# Side-chain changes in a minibinder against a Lentilactobacillus Ig domain-containing protein

The target is a bacterial Ig domain-containing protein from Lentilactobacillus.

Target sequence: MTGTKVTLYEGRKTIAKKKSSGNFSIKVTKPLNFKNKYHLLATKKGYTSKKINLKIIVKRIDYDAKIKQITNQIKAIKNQVKPLRQQVQAMEPFINALENDDPTSSDYQTALQQANGNAEAYEDQYNNLKAQIKADSNPLGLLYYQRQAYIYKSMQQYNGKVQL

Starting binder sequence: MSKEYSKLTDEQVDKLIKKINKLLDEMPDEDKAEVQKKYAEEIEKNEGSESSIREAVVAALVLFLIIILNFLRRKRR

Structure prediction before any mutation:
């Protein structure tokens, strides 16, 4: 139909207009909300206007699944690191004695016995465990951020905001 | 969490997320690792102190931006 004006409404509010003679597309300058009602009104001089109610079909993103997947990754990292942290914690009083106490003291000698007579190797093991914990824990910051962003996007989608 | 972060509009939070992503994309991997480490430490320190889910999420996003910007400022001469 040549010269037909097509108006897009959000409820009673005009949000876009276009003239069309067949197939058409309309650019919308603001985000749509699928909880709102939309219709097209086709008008042409000398003709009866035609209203077409629209149903927004949105492919919803399953943010709950993404959040759960990230939560499981965080849990896996924490579980992997936990025994290493426990070992480091158990070593700390002996490391402190070896580094700070008088070698003739009973605390130093007890720590040296714990180290099987080799303080340097024991300190190397301690430092290597701390480095391993740091390396294994490094992804946690990004995972926390990504989870927060997905939680926020999930709330937007629940409120009917169409995700781009 | 301080001052009115919970009052950000959805448009402002969308811009906040885009800015964080842009800054992370521009950072060398070593710098990303440093800000990620700091963020994980702060998130774990503050567990269980949130008043509402939206407020907590927005505050956490703002915190990450602050950590990134403070890190970048300290690298300048």
């Amino acid at each position: 139909m040549t010269g037909t004006k097509v108006t897009l409404y959000e409820g009673r509010k005009t949000i876009a207009k276009k003239k069309s003679s067949g197939n058409f597309s309309i650019k919308v300058t603001k985000p749509l909300n699928f909880k709102n009602k939309y219709h097209l009104l086709a008008t042409k001089k000398g003709y009866t206007s035609k209203k077409i109610n629209l149903k927004i079909i949105v492919k919803r993103i399953d943010y709950d699944a993404k959040i759960k997947q990230i939560t499981n990754q965080i849990k896996a990292i924490k579980n992997q690191v936990k025994p290493l942290r426990q070992q480091v914690q158990a070593m700390e009083p002996f490391i402190n004695a070896l580094e700070n106490d008088d070698p003739t003291s009973s605390d130093y000698q007890t720590a040296l016995q714990q180290a099987n007579g080799n303080a340097e190797a024991y300190e190397d093991q301690y430092n290597n465990l701390k480095a391993q914990i740091k390396a294994d824990s490094n992804p946690l910051g990004l995972l926390y951020y990504q989870r927060q962003a997905y939680i926020y996007k999930s709330m937007q989608q629940y409120n009917g905001k169409v995700q781009l | 969490m301080s001052k009115e972060y919970s009052k950000l509009t959805d448009e402002q939070v969308d811009k906040l997320i885009k800015k964080i992503n842009k800054l992370l994309d521009e950072m060398p991997d070593e710098d990303k690792a440093e800000v990620q480490k700091k963020y994980a430490e702060e998130i774990e320190k503050n567990e269980g102190s949130e008043s509402s889910i939206r407020e907590a999420v927005v505050a956490a996003l703002v915190l990450f931006l602050i950590i990134i910007l403070n890190f970048l400022r300290r690298k300048r001469r």

All structures and outcomes here are computed predictions, and binding was never measured.

## The surface around target Tyr145 and Tyr152

The first variant changes binder Asp14 to Glu and Leu24 to Arg, both in helix 2. Asp14 forms a salt bridge with target Lys161, and Leu24 lies against target Tyr145. The pair is far inferior to the starting design by the score, with no reliable placement on the target. Glu keeps the negative charge, so the likelier cause is charged Arg at a hydrophobic contact.

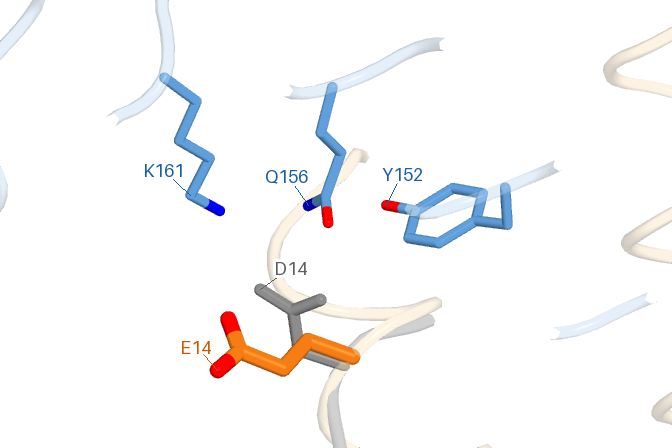
Binder Asp14 to Glu, overlaid on the starting pose, with the old side chain gray, the new one orange and target Tyr152, Gln156 and Lys161 blue. In every panel, a dashed line is a polar contact in that particular model; the discussion ignores those that don't recur across predictions.

In helix 4, the next variant changes Val57 to Ala and Leu61 to Ala. Val57 touches target Gln148, Ile151, Tyr152 and Met155, while Leu61 touches target Tyr145, Gln148 and Ala149. By the score, the result is much inferior, and its binding mode is uncertain. Shortening both side chains probably hollows out the center of the interface.

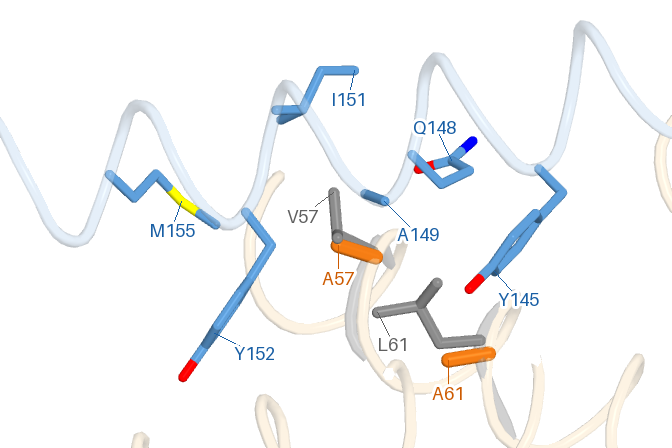
Binder Val57 to Ala and Leu61 to Ala, overlaid on the starting pose, with target Tyr145, Gln148, Ala149, Ile151, Tyr152 and Met155.

Ile20 to Arg is paired with Glu47 to Gln. Ile20 rests on target Tyr145, and Glu47, in a loop, makes a salt bridge with target Lys78. This variant is greatly inferior by the score and yields no dependable complex, so the starting design remains the incumbent. Either a charge beside the tyrosine ring or the loss of the ion pair could be responsible.

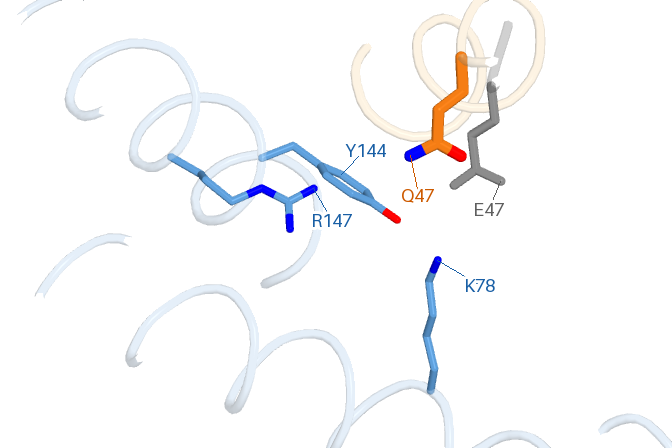
Binder Glu47 to Gln, overlaid on the starting pose, with target Lys78, Tyr144 and Arg147.

## The face from target Asn138 to Gln148

Helix 3 receives three changes: Ala33 to Ser, Gln36 to Gly and Tyr39 to Phe. Ala33 grazes target Asn138, Gln36 covers target Gly141 and Leu142, and Tyr39 meets target Gly141, Tyr144 and Tyr145. The variant is superior by the score and becomes the incumbent. Ser33 hydrogen-bonds to Asn138, Phe39 stays against both tyrosines, and Gly36 makes little contact. Binder Leu24 and Lys32 now reach target Leu142, and binder Asp10 touches target Lys161. The added hydrogen bond and a less polar patch may both help, but their contributions cannot be separated.

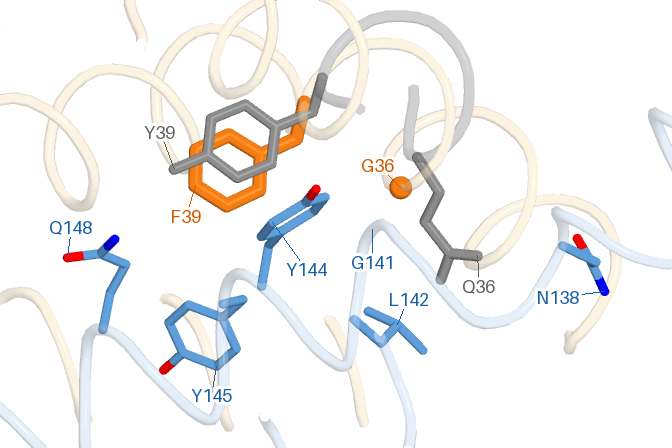
Binder Tyr39 to Phe and Gln36 to Gly, with target Gly141, Leu142, Tyr144 and Tyr145.

The next changes are Ser49 to Gln in a loop and Ala56 to Phe in helix 4, where neither original residue contacts the target consistently. The score rates this variant superior, and both changes are carried forward. Gln49 remains out of contact, while Phe56 leans on target Gln148, plausibly extending the buried surface. At target Lys161, the salt bridge from binder Asp14 returns and the contact from Asp10 is lost.

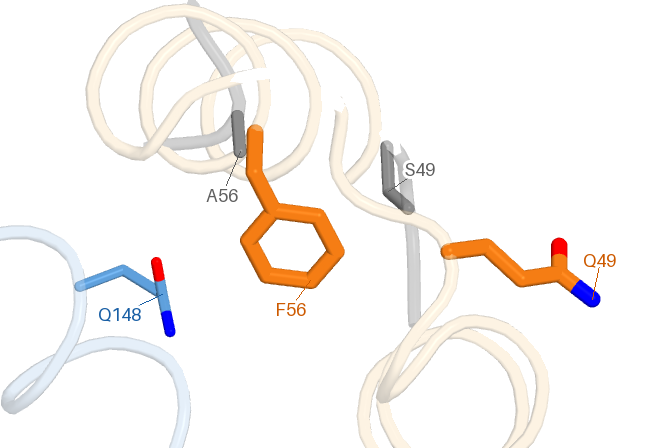
Binder Ala56 to Phe and Ser49 to Gln, with target Gln148.

Another variant combines Ser33 to Tyr, Phe39 to Val and Glu47 to Val. Ser33 bonds to target Asn138, Phe39 sits on target Tyr144 and Tyr145, and Glu47 now only skims target Lys78 and Tyr144. It proves far inferior by the score, and the model cannot dock it with confidence. Val is probably too short to replace the ring at 39, and Tyr may crowd the space that Ser filled.

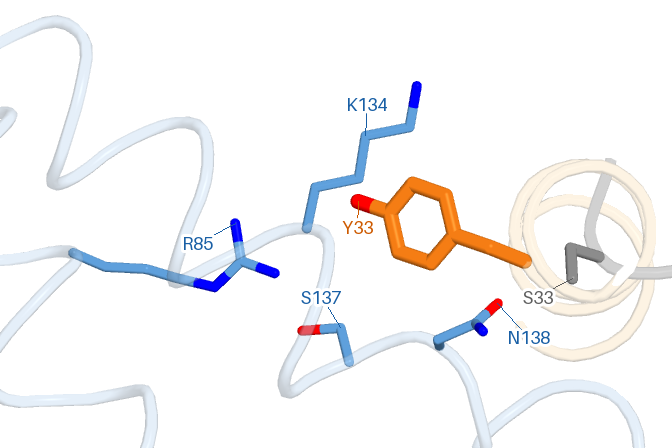
Binder Ser33 to Tyr, with target Arg85, Lys134, Ser137 and Asn138.

Ile43 to Phe and Ala60 to Ser alter residues that touch target Tyr144 and Gln148, respectively. Superior by the score, this variant takes over as the incumbent. Phe43 spans both target residues, Ser60 hydrogen-bonds to Gln148, and binder Phe39 settles onto target Gly141. Binder Asp10 replaces Asp14 in the salt bridge with target Lys161, and binder Glu44 loses its bridge to target Lys78. Fuller packing and a hydrogen bond to the glutamine amide appear to outweigh that loss.

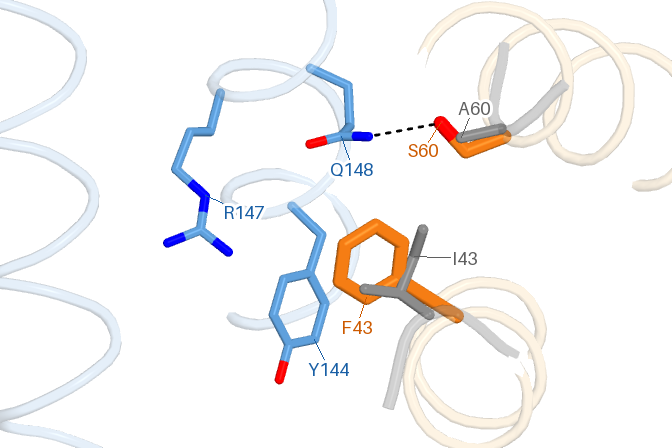
Binder Ile43 to Phe and Ala60 to Ser, with target Tyr144, Arg147 and Gln148.

Ser33 to Asn comes with Phe56 to Leu. Ser33 holds the hydrogen bond to target Asn138, and Phe56 by now only brushes target Gln148. The outcome is inferior by the score. Asn33 touches Asn138 without bonding to it, and Leu56 is as marginal a contact as Phe was. The missing hydrogen bond is the more evident explanation.

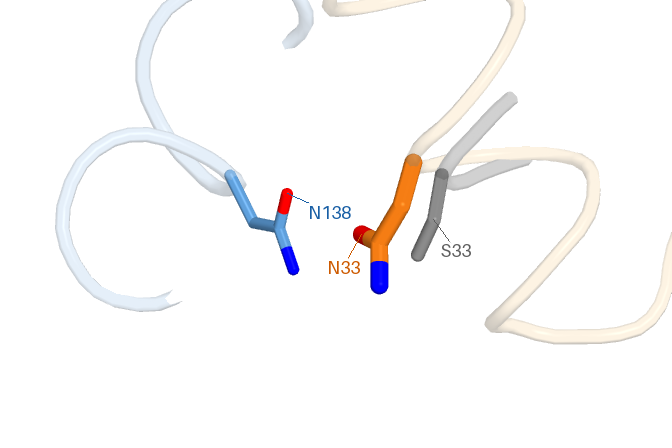
Binder Ser33 to Asn, with target Asn138.

## The hydrophobic center and the Lys161 edge

Val57 to Phe and Phe64 to Glu both lie in helix 4. Val57 nestles among target Gln148, Ile151 and Tyr152, and Phe64 covers target Leu142 and Tyr145. The score marks the variant as much inferior, and no trustworthy arrangement emerges. A ring may overfill the valine's site, and a carboxylate would be costly to bury against leucine and tyrosine.

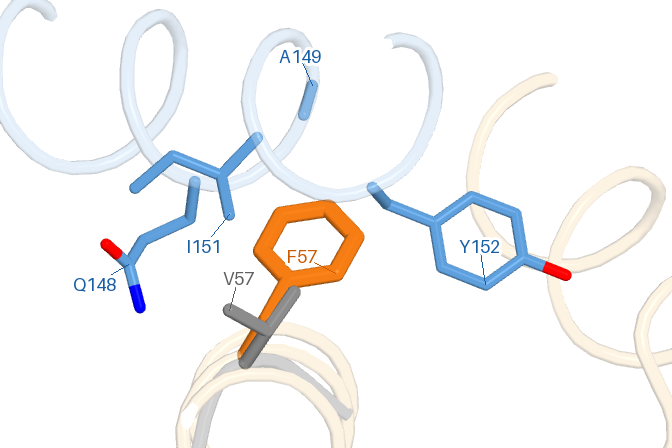
Binder Val57 to Phe, overlaid on the incumbent's pose, with target Gln148, Ala149, Ile151 and Tyr152.

In helix 2, the changes are Asp10 to Glu and Asp14 to Thr. Asp10 hydrogen-bonds to target Tyr152 and Gln156 and pairs with target Lys161, while Asp14 scarcely reaches Tyr152. The variant is about equivalent by the score, and the incumbent stays. Glu10 keeps only a packing contact with Lys161, but Thr14 bonds to Gln156 and binder Val58 meets Tyr152. These gains may offset the losses, suggesting an adaptable edge.

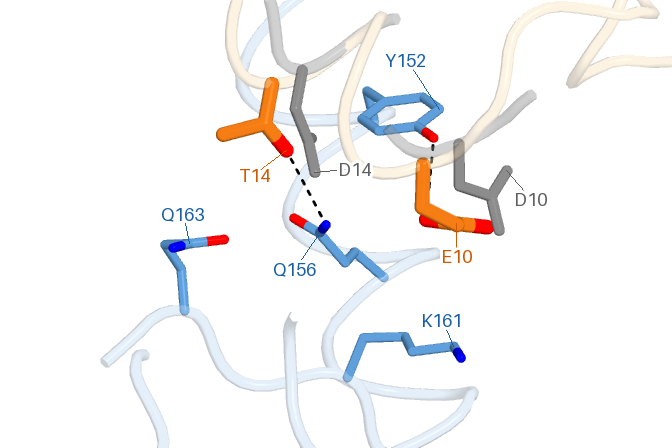
Binder Asp10 to Glu and Asp14 to Thr, with target Tyr152, Gln156, Lys161 and Gln163.

The following variant makes the changes Asp10 to Leu, Gly36 to Arg and Val57 to Leu. Asp10 carries the polar network just described, Gly36 hardly touches target Gly141, and Val57 contacts target Gln148, Ile151 and Tyr152. This combination is inferior by the score. Leu10 only packs against Tyr152, although binder Asp14 now bonds to that residue. Arg36 covers target Gly141 and Leu142, and Leu57 trades Ile151 for target Met155. Binder Ile17 leaves target Ala149, and binder Leu24 leaves target Leu142 and Tyr145, suggesting that the added bulk displaces helix 2.

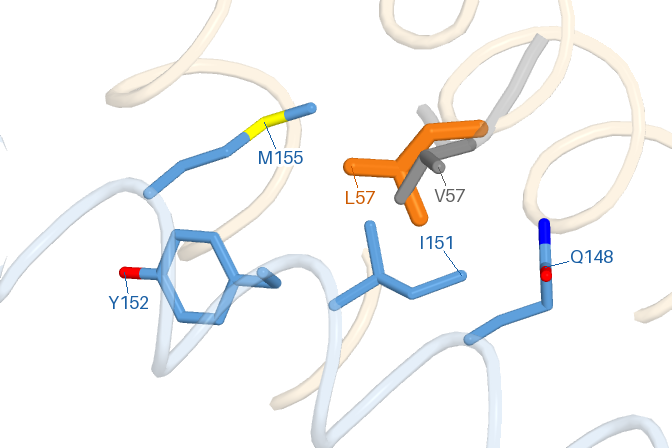
Binder Val57 to Leu, with target Gln148, Ile151, Tyr152 and Met155.

## The contacts at target Tyr144 and Tyr145

Leu24 to Phe, Phe43 to Tyr and Glu44 to Lys are made together. Leu24 touches target Leu142 and Tyr145, Phe43 spans target Tyr144 and Gln148, and Glu44 packs against and hydrogen-bonds to Tyr144. By the score, the variant is inferior. Tyr43 keeps the ring's contacts and adds a hydrogen bond to target Arg147, but Phe24 retains only Leu142 and Lys44 makes no lasting contact. Binder Ile17 loses its backbone bond to Tyr145, and binder Phe64 loses Leu142, while binder Leu61 gains target Ala149. The weakened grip on both target tyrosines is a likely cause.

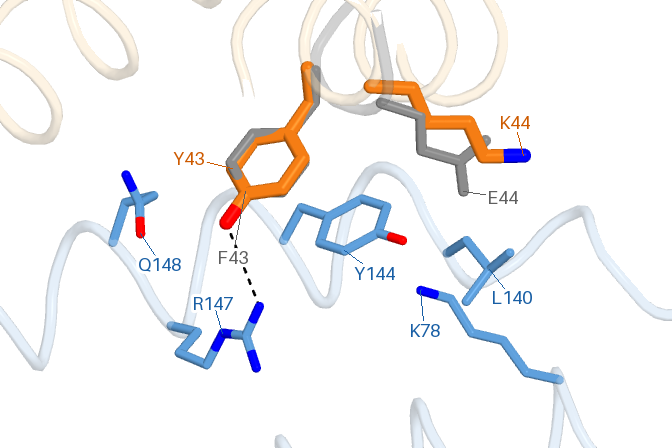
Binder Phe43 to Tyr and Glu44 to Lys, with target Lys78, Tyr144, Arg147 and Gln148.

A further variant changes Asn21 to Asp, Phe43 to Ile and Phe56 to Ala. Asn21 hydrogen-bonds to target Tyr145, Phe43 covers target Tyr144 and Gln148, and Phe56 lightly touches Gln148. The score places it as inferior to the incumbent. Asp21 preserves the bond and Ala56 still grazes Gln148. Ile43, however, reaches only Tyr144, and binder Phe39 slips off target Gly141. Reduced packing by helix 3 may explain the decline, despite added contact between binder Ser60 and Gln148.

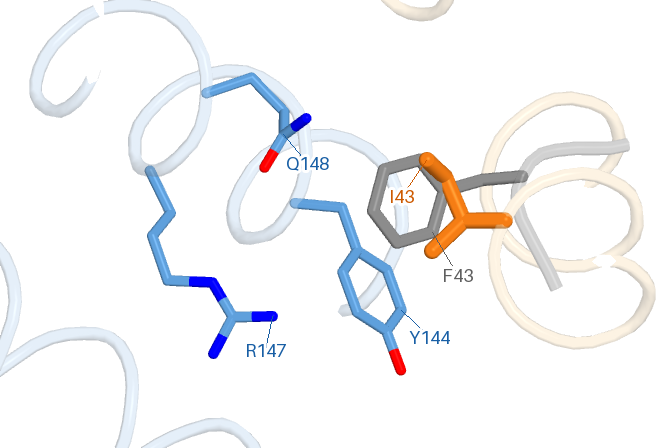
Binder Phe43 to Ile, with target Tyr144, Arg147 and Gln148.

Leu24 to Ile, Phe43 to Val and Glu44 to Lys revisit Leu24's contacts with target Leu142 and Tyr145, Phe43's with target Tyr144 and Gln148, and Glu44's with Tyr144. The result is far inferior by the score. Ile24 keeps only Leu142, Val43 has no stable contact, and Lys44 lies near the like charge of target Lys78. Binder Phe39 and Ala40 lose target Gly141 and Leu140, respectively. Lost bulk and charge repulsion probably combine to loosen helix 3.

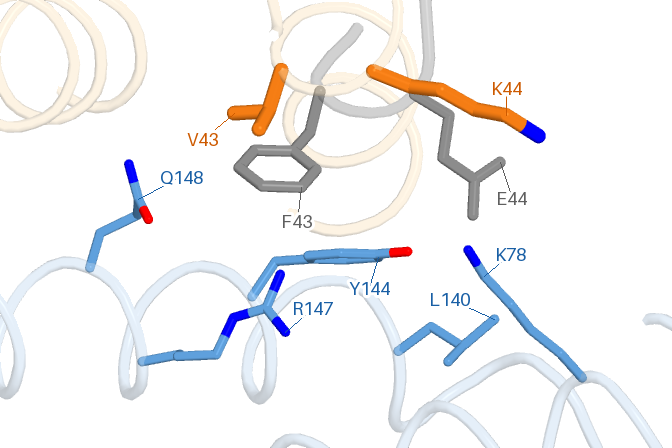
Binder Glu44 to Lys and Phe43 to Val, with target Lys78, Leu140, Tyr144 and Gln148.

Phe39 to Pro and Phe64 to Tyr replace rings that contact target Gly141, Tyr144 and Tyr145, and target Leu142 and Tyr145, respectively. This variant is greatly inferior by the score. Pro39 falls out of contact and Tyr64 retains only Tyr145. Binder Leu24 also loses Leu142, though binder Ser33 gains packing with target Asn138. Proline removes an aromatic contact and probably distorts helix 3, so the effect of Tyr64 alone is unclear.

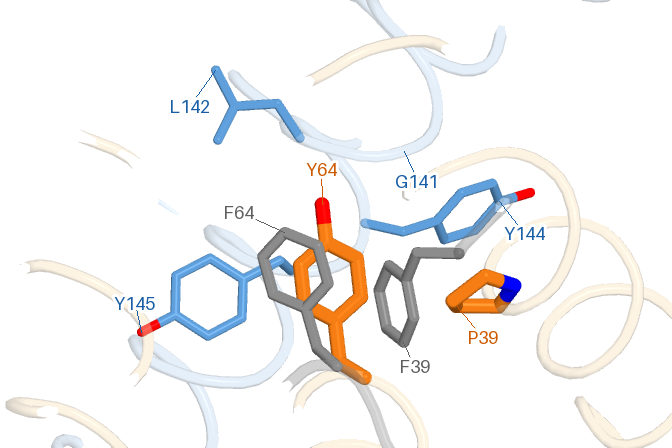
Binder Phe64 to Tyr and Phe39 to Pro, with target Gly141, Leu142, Tyr144 and Tyr145.

## The whole interface

The best design carries Ala33 to Ser, Gln36 to Gly, Tyr39 to Phe, Ile43 to Phe, Ser49 to Gln, Ala56 to Phe and Ala60 to Ser. It is far superior to the starting design by the score, and its interface is predicted with confidence.

Final binder sequence: MSKEYSKLTDEQVDKLIKKINKLLDEMPDEDKSEVGKKFAEEFEKNEGQESSIREFVVASLVLFLIIILNFLRRKRR

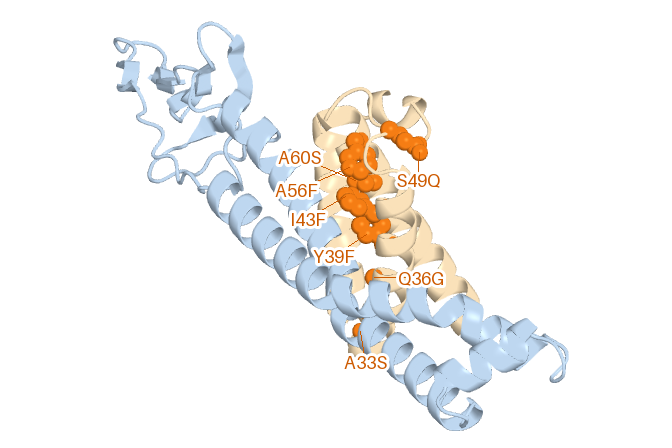
The final complex, with the target pale blue, the binder pale orange and side chains that differ from the start as orange spheres.

Because every variant combines changes, preferences at single positions are inferences. The predictions favor hydrophobic cover for the target helix bearing Tyr144, Tyr145, Gln148 and Tyr152. Binder Ile17, Ile20, Leu24, Val57, Leu61 and Phe64 supply much of it, with aromatic rings at 39 and 43 lying against Tyr144. Valine appears to be the best-fitting size tried at 57.

Around this center, the predictions favor compact hydrogen-bonding residues: binder Ser33 for target Asn138, Ser60 for target Gln148 and Asn21 for target Tyr145. Binder Glu44 suits target Tyr144, while the edge where binder Asp10 meets target Gln156 and Lys161 tolerates some polar rearrangement. The predictions argue against charges at binder positions 20, 24 and 64, a positive residue at 44 near target Lys78, short side chains at 39, 43 and 61, and proline within helix 3.